# Fitting a Minibinder to Guanylate Kinase

A phenylalanine near the end of the target chain offers its aromatic ring at a site rich in loops and charged side chains. It belongs to guanylate kinase from Haemophilus ducreyi, our target for a 73-residue minibinder.

Target sequence: MLGNLYILSAPSGAGKSSLINALLADLPRTEVQLSISHTTRQPRVGETHGIHYYFTEHHEFESLIEQGHFLEWARVFDHYYGTSLPMIERSLAQGIDVFLDIDWQGARQIREKVPNVKTIFILPPSRAELEKRLVGRGQDSLETIAKRMEQAVSEMTHYNEFDYVIINDQFKTALTELKSILTAERLKQSAQAIRQQALIAELLAE

Starting design: QDPRMRAWMQRQLDAYDEAEYFAREAPNDPDAADFFSYIAQMAARYSGPDGFYSPAGGSVTLEEIEELRRYLQ

Structure prediction before any mutation:
């Protein structure tokens, strides 16, 4: 398996989605992708099968559920959404690193199915900064913001279940740190032995 | 309430709210401004009644974002 599977988790407001989007903008799709979900929702203008979603018929999705196809799935109103393990494994076999955007509870479940998954938790630089990010445009009540802060703190207590922790203070620095994790994992001897097999054989030839 | 459904909904809101926050804060970090502006432009370009694209979560309209907020309240 040439590619690595990553779980990226964070409390709301920590900047997880923005970091992933920046990473995907900087690197080619042949090196890193966000996992592509299956959905039974119809495609919208500008959406493409295999890029935004795997657009799937309702009965087919339900059959895939029964086969144990999905790492995670949910019914959201009238539509299903799900993350396919076989499709992820196909990308990994091509040497593409794949990110899963999932919470700490999902991370525990996936570690049972994929023991060598790499897990990354994103923290904000302070509670004050987190609160400022959760306030956003100031449309929510103080009671709602306080409730969101409590939920975020509860999520952050699980930071120690993850392989890596990034503090998202300066966005450029956090993005560099995320890229460094990908690079470090790709440089492991077992990964390089496969990727550089021809070069190593040449260097060691008599 | 279905925890899987709520988790999916929260991921969409987080992606949208984070894009708005960092786009607003990009002028305060000039070294990162191009990344924030790019992400905000991608989010804004596809926002509207027909859809909103995020590389992290597919398309979601502003009307759908408001509906998700009401539901998760």
């Amino acid at each position: 398996m040439l590619g690595n599977l990553y779980i990226l988790s964070a409390p709301s407001g920590a900047g997880k989605s923005s970091l992933i989007n920046a990473l995907l903008a900087d690197l080619p799709r042949t090196e890193v992708q966000l996992s592509i979900s299956h959905t039974t929702r119809q495609p919208r203008v500008g959406e493409t099968h295999g890029i935004h979603y795997y657009f799937t018929e309702h009965h087919e999705f339900e059959s895939l559920i029964e086969q144990g196809h999905f790492l995670e799935w949910a019914r959201v109103f009238d539509h299903y959404y799900g993350t396919s393990l076989p499709m992820i494994e196909r990308s990994l076999a091509q040497g593409i690193d794949v990110f899963l955007d999932i919470d700490w509870q999902g991370a525990r479940q996936i570690r049972e199915k994929v023991p060598n998954v790499k897990t990354i938790f994103i923290l904000p630089p302070s509670r004050a900064e987190l609160e400022k990010r959760l306030v956003g445009r100031g449309q929510d009540s103080l009671e709602t913001i306080a409730k969101r802060m409590e939920q975020a703190v509860s999520e952050m207590t699980h930071y120690n279940e993850f392989d890596y922790v990034i503090i998202n203070d300066q966005f450029k620095t956090a993005l560099t740190e995320l890229k460094s994790i990908l690079t470090a994992e790709r440089l492991k001897q077992s990964a390089q032995a496969i990727r550089q097999q021809a070069l190593i054989a040449e260097l060691l030839a008599e | 309430q279905d925890p899987r459904m709520r988790a999916w909904m929260q991921r969409q809101l987080d992606a949208y709210d984070e894009a708005e926050y960092f786009a607003r804060e990009a002028p305060n970090d000039p070294d990162a401004a191009d990344f924030f502006s790019y992400i905000a432009q991608m989010a804004a370009r596809y926002s509207g009644p027909d859809g909103f694209y995020s590389p992290a979560g597919g398309s979601v309209t502003l009307e759908e974002i408001e509906e998700l907020r009401r539901y998760l309240q």

That ring is the target's Phe171, and it meets the binder's second helix. The binder's first helix runs from target Val76, past the loop around Ser12, to Arg133. Every structure and binding effect described here is computed rather than measured. Each step alters the working design, the best variant so far, and is judged against it.

## Step 1: Trp8Ala/Arg24Tyr

Problem: Should we expect Trp8Ala/Arg24Tyr to leave binding intact, or change it?

Solution: Change it, much for the worse, the prediction says. Both positions lie in the first helix. Binder Trp8 rests against target Val76 and Tyr81, while Arg24 only grazes target Gly136 and Arg137. Losing the large ring is the likelier cause, but the variant cannot be placed reliably, and neither substitution is tested alone. We keep the start.

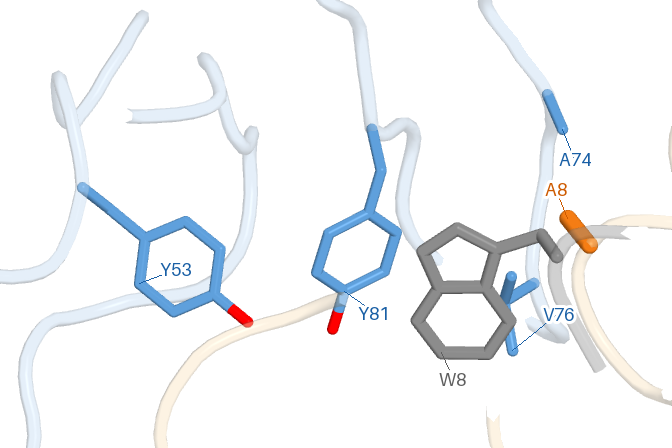
Trp8Ala, with the old side chain gray, the new one orange, and target Tyr53, Ala74, Val76 and Tyr81 blue. The close-ups each come from a single predicted structure, whose polar contacts are dashed; the text follows the consensus of the predictions, so the two can differ.

## Step 2: Gln10Arg/Asp34Leu

Problem: Would Gln10Arg/Asp34Leu be a step backward for this binder?

Solution: No, a step forward in predicted binding. In the second helix, Asp34 has no lasting partner, whereas leucine lies against target Phe171 and Lys172. First-helix position 10 merely brushes target Ser12 either way. The new nonpolar contact plausibly helps, as may binder Met42 now reaching target Leu24. Both substitutions carry forward.

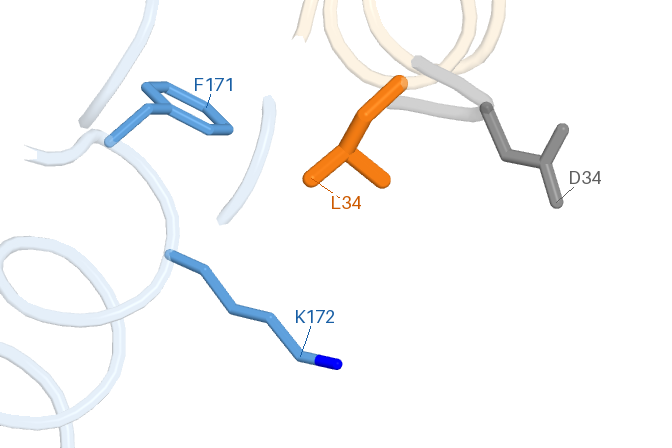
Asp34Leu beside target Phe171 and Lys172.

## Step 3: Arg11His/Asp14His/Met42Tyr

Problem: True or false: the Arg11His/Asp14His/Met42Tyr variant binds less tightly than the working design.

Solution: True, it is predicted to bind far less tightly. In the first helix, Arg11 hydrogen-bonds to the backbone of target Asp101, and Asp14 to target Ser12. Second-helix Met42 touches target Asn21 and Leu24. Rigid rings may fit these places poorly, but without a dependable structure we cannot apportion blame. None is kept.

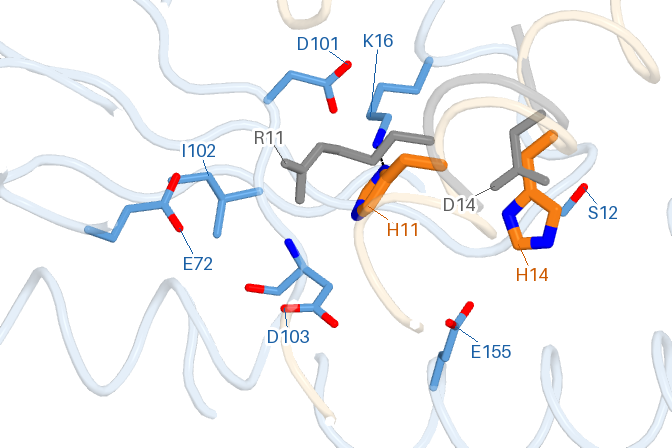
Arg11His/Asp14His among target residues including Ser12, Glu72 and Asp101.

## Step 4: Arg4Asp/Tyr38Leu

Problem: Should we expect Arg4Asp/Tyr38Leu to preserve binding, or change it?

Solution: Change it, with a large predicted loss. First-helix Arg4 touches target Ala74. Second-helix Tyr38 spreads across target Ala22, Ala25, Phe171 and Leu175 and hydrogen-bonds to Asp26. Leucine lacks both ring and hydroxyl, though the charge reversal at position 4 could also matter. No trustworthy arrangement emerges, and the working design stands.

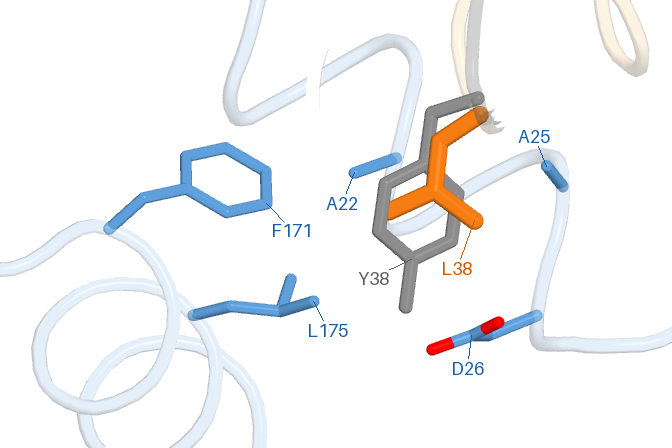
Tyr38Leu with target Ala22, Ala25, Asp26, Phe171 and Leu175.

## Step 5: Met9Ile/Asp31Arg/Tyr38Ile

Problem: Would Met9Ile/Asp31Arg/Tyr38Ile set this binder back?

Solution: Yes, predicted binding worsens. The binder shifts, and Ile38 meets target Asn21 in place of the tyrosine's broad patch. First-helix Met9 covers target Val76 and Phe77, but isoleucine scarcely reaches Val76. Second-helix Arg31 still touches target Phe171, yet brings positive charge near target Arg133. Lost packing and repulsion could both contribute, and we discard the set.

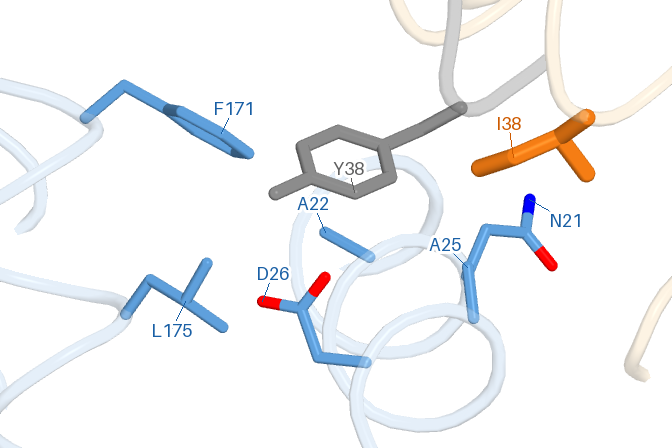
Tyr38Ile with target residues including Asn21, Asp26 and Phe171.

## Step 6: Met5Gln/Phe35Gln/Pro49Gly

Problem: True or false: Met5Gln/Phe35Gln/Pro49Gly binds less tightly than the working design.

Solution: False; it is modelled to bind more tightly. First-helix Gln5 keeps methionine's contact with target Val76 and hydrogen-bonds to the backbone of Arg75. Second-helix Gln35 stays against target Phe171 and adds a hydrogen bond to Ser18. In a binder loop, Gly49 gives up proline's contact with target Val45. The amides may help by adding polar bonds while retaining some packing. All three carry forward.

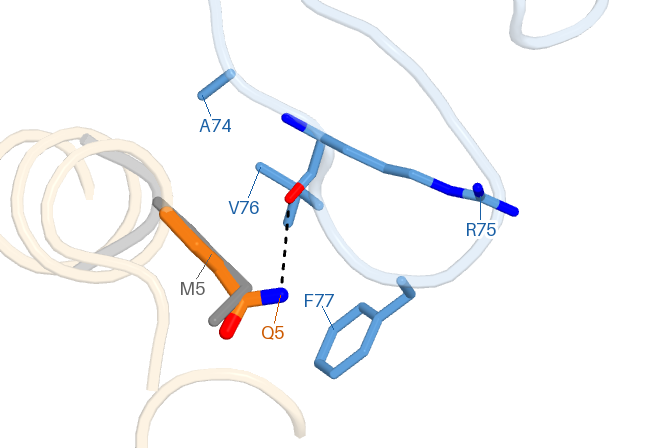
Met5Gln beside target Ala74, Arg75, Val76 and Phe77.

## Step 7: Tyr46Asn/Pro55Ala

Problem: Should we expect Tyr46Asn/Pro55Ala to leave binding intact, or change it?

Solution: Leave it about intact, by prediction. Both are loop positions. Asn46 loses tyrosine's hydrogen bond to target Arg29 but keeps the backbone bond to His52. Ala55 trades proline's contacts with target Ile20 and Leu34 for a backbone bond to Asn21. Gains and losses seem to cancel, and the working design stays.

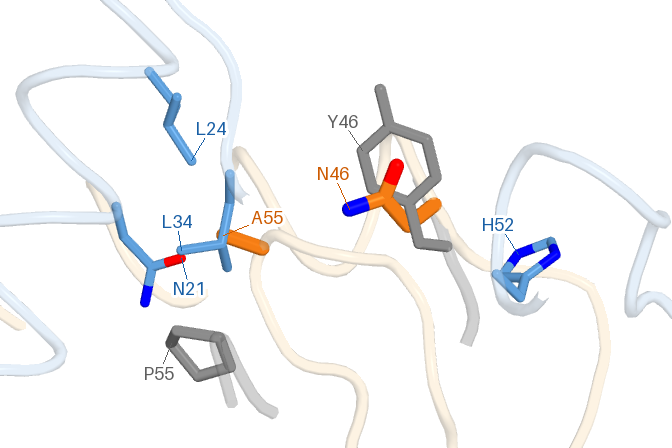
Tyr46Asn/Pro55Ala, with the old binder overlaid on the new pose, near target Asn21, Leu24, Leu34 and His52.

## Step 8: Gln5Arg/Tyr71Glu

Problem: Would Gln5Arg/Tyr71Glu be a step backward?

Solution: No, the prediction is more like standing still. Arg5 loses the hydrogen bond to target Arg75 but lies along that residue and Val76. Third-helix Glu71 touches target Phe77, as tyrosine does. The carbon stems of these charged side chains may supply enough packing, which suggests the glutamine's bond is dispensable. Neither is adopted.

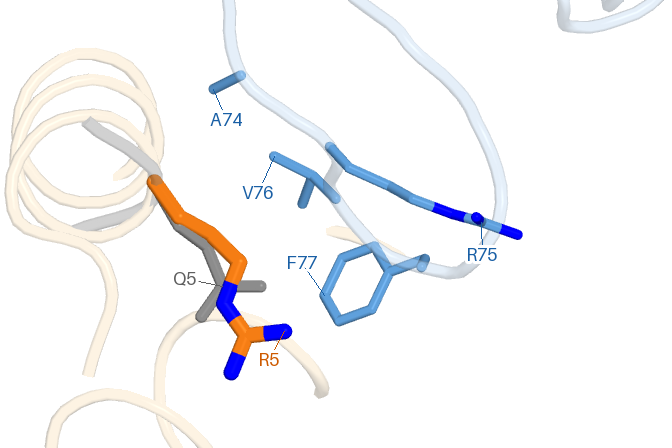
Gln5Arg beside target Ala74, Arg75, Val76 and Phe77.

## Step 9: Glu18His/Gln41Tyr/Pro55Asp

Problem: True or false: Glu18His/Gln41Tyr/Pro55Asp loosens the working design's hold.

Solution: True, computed binding is weaker. First-helix Glu18 hydrogen-bonds to the backbone of target Ser17 and Ser18, and backbone NH groups generally suit a carboxylate. Histidine bonds to target Gly13 instead. Asp55 puts negative charge near target Asp101. Either change could outweigh the closer contact between second-helix Tyr41 and target Ala25. We keep none.

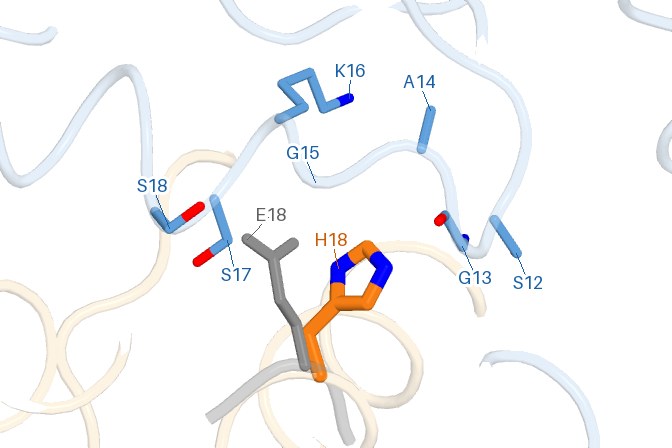
Glu18His along the target stretch from Ser12 to Ser18.

## Step 10: Arg4Ala/Asp14Leu/Ile39Glu

Problem: Should we expect binding to stay as it is under Arg4Ala/Asp14Leu/Ile39Glu, or to change?

Solution: It is predicted to change for the worse. Ala4 nearly loses touch with target Trp73 and Ala74, and Leu14 remains against target Ser12 without the hydrogen bond. In the second helix, where Ile39 simply touches target Ser18, glutamate hydrogen-bonds to Ser17, Ser18 and Asn21. Those bonds apparently cannot repay the losses, or perhaps the cost of taking a charge out of water. The set is dropped.

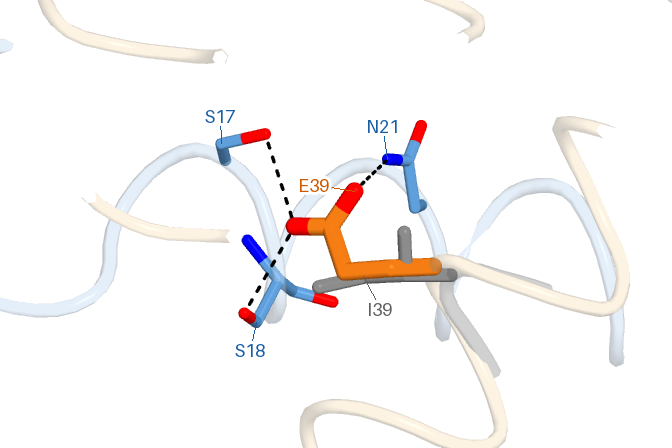
Ile39Glu with target Ser17, Ser18 and Asn21.

## Step 11: Asp14Ser/Gly48Arg

Problem: Would Asp14Ser/Gly48Arg cost this binder ground?

Solution: No, expected binding stays about level. Serine preserves aspartate's hydrogen bond to target Ser12, and loop residue Arg48 finds no regular partner where glycine skims target Val45. Set beside the leucine variant, this suggests that position 14 needs a small hydrogen-bonding group more than a charge. The working design is unchanged.

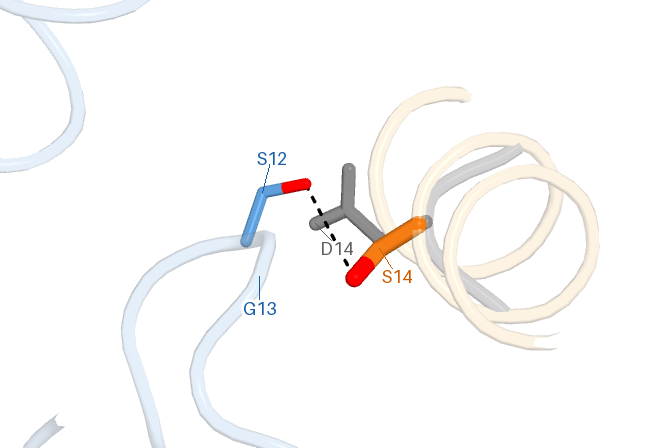
Asp14Ser beside target Ser12 and Gly13.

## Step 12: Gln35Arg/Leu68Tyr

Problem: True or false: the Gln35Arg/Leu68Tyr variant binds less tightly than the working design.

Solution: False; tighter binding is predicted. Arg35 keeps the contacts with target Ser18 and Phe171 and extends hydrogen bonds to Asn168 and the backbone of Asp169, despite the like charge of target Arg133 nearby. Third-helix Tyr68 covers target Val76 as well as Phe77, leucine's partner. Longer reach at either position could explain the gain. Both carry forward.

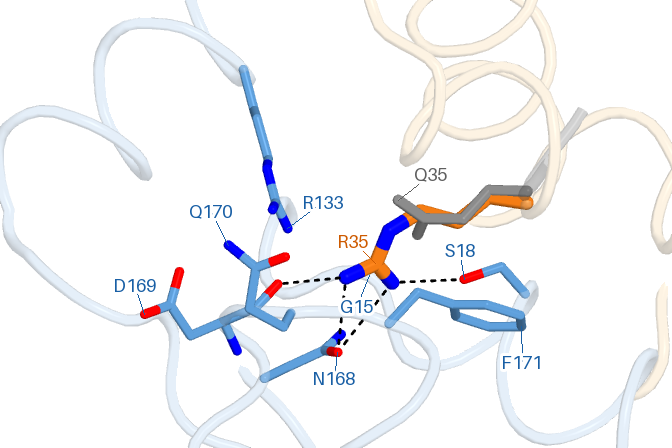
Gln35Arg among target residues including Ser18, Arg133, Asn168, Asp169 and Phe171.

## Step 13: Arg10Ser/Gly57Ile

Problem: Should we expect Arg10Ser/Gly57Ile to leave binding intact, or change it?

Solution: Leave it roughly intact, as computed. Ser10 gives up only a glancing contact with target Ser12. In the binder's second strand, Ile57 loses glycine's backbone hydrogen bond to target Tyr53 and finds no replacement. The contacts do not clearly explain why this costs so little. Neither substitution is retained.

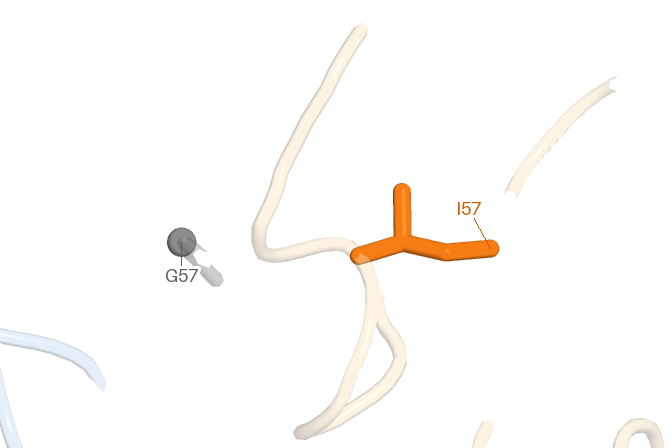
Gly57Ile, with the old binder overlaid on the new pose and no target residue near enough to draw.

## Step 14: Glu25Asn/Leu34Ile

Problem: Would Glu25Asn/Leu34Ile be a step backward?

Solution: No, modelled binding more or less stands still. First-helix Asn25 loses glutamate's salt bridge to target Lys132. Binder Ile34 lets go of target Lys172 but stays on Phe171. We may infer that this salt bridge adds little and that either aliphatic side chain suits the ring. The working design stays.

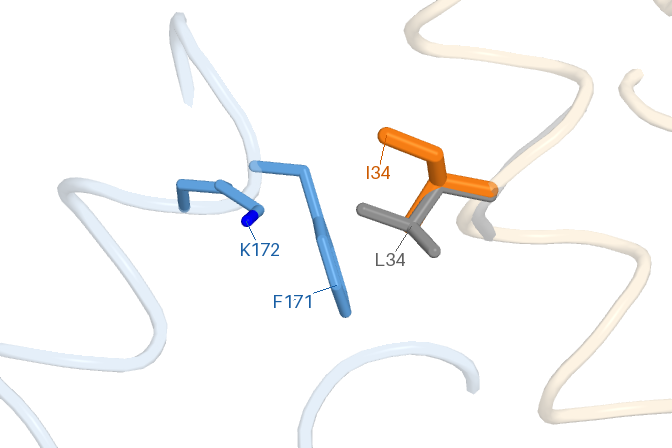
Binder substitution Leu34Ile beside target Phe171 and Lys172.

## Step 15: Arg11Val/Asp31Ile/Met42Ser

Problem: True or false: Arg11Val/Asp31Ile/Met42Ser binds less tightly than the working design.

Solution: True, and the predicted loss is large. Binder Arg11 forms a salt bridge with target Glu72 and bonds to the backbone of Asp101. Binder Asp31 bonds to the backbone of target Phe171, and Met42 lies across target Asn21, Leu24 and Ala25. Valine and isoleucine side chains cannot hydrogen-bond, and serine is probably too short, but the variant's placement is too uncertain to check. None is kept.

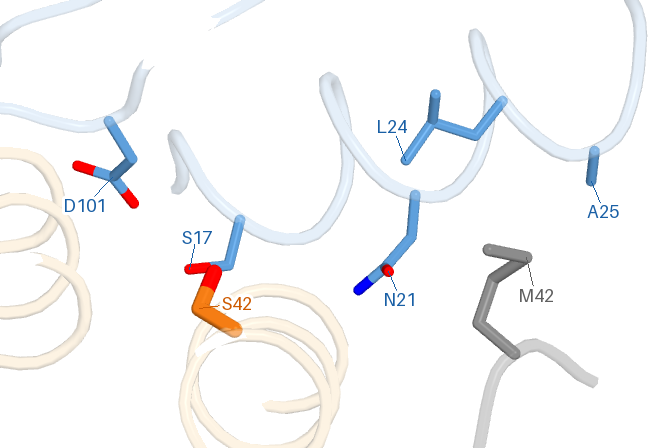
Met42Ser, with the variant overlaid on the earlier design's pose, near target Ser17, Asn21, Leu24, Ala25 and Asp101.

## What does this target want?

The best design is that of step 12, predicted to bind far better than the start. It differs from the start by Met5Gln/Gln10Arg/Asp34Leu/Phe35Arg/Pro49Gly/Leu68Tyr.

Final design: QDPRQRAWMRRQLDAYDEAEYFAREAPNDPDAALRFSYIAQMAARYSGGDGFYSPAGGSVTLEEIEEYRRYLQ

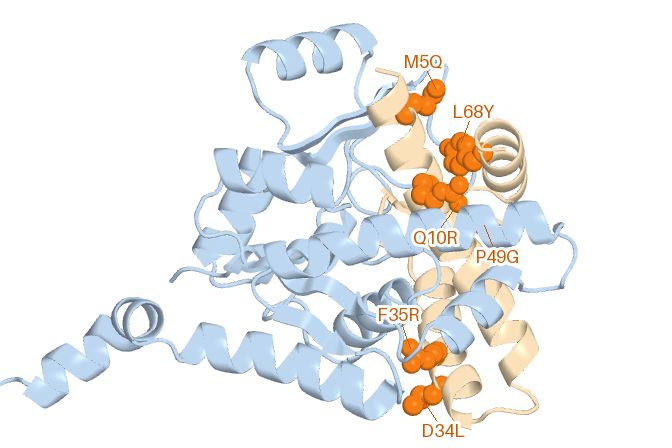
The whole final complex, with the target pale blue, the binder pale orange, and side chains that differ from the start as orange spheres.

Because the substitutions come in groups, each positional preference is an inference. Along the binder's first helix, the predictions favor Trp8 and Met9 over target Val76, and long arginines at positions 4 and 11, by target Trp73 and Glu72 respectively. They also favor aspartate or serine at 14 for target Ser12, and glutamate at 18 for the target backbone around Ser17.

Around target Phe171, they favor aspartate at binder position 31, leucine or isoleucine at 34, a long hydrogen-bond donor at 35 and tyrosine at 38. Flexible methionine at 42 appears to suit target Leu24, and tyrosine at 68 suits target Val76 and Phe77.

Binder positions 10, 25, 46, 48, 57 and 71 tolerate the replacements tried. The predictions discourage shrinking the binder's Trp8 or Tyr38, replacing its Arg11 or Met42, and placing like charges together without compensating bonds.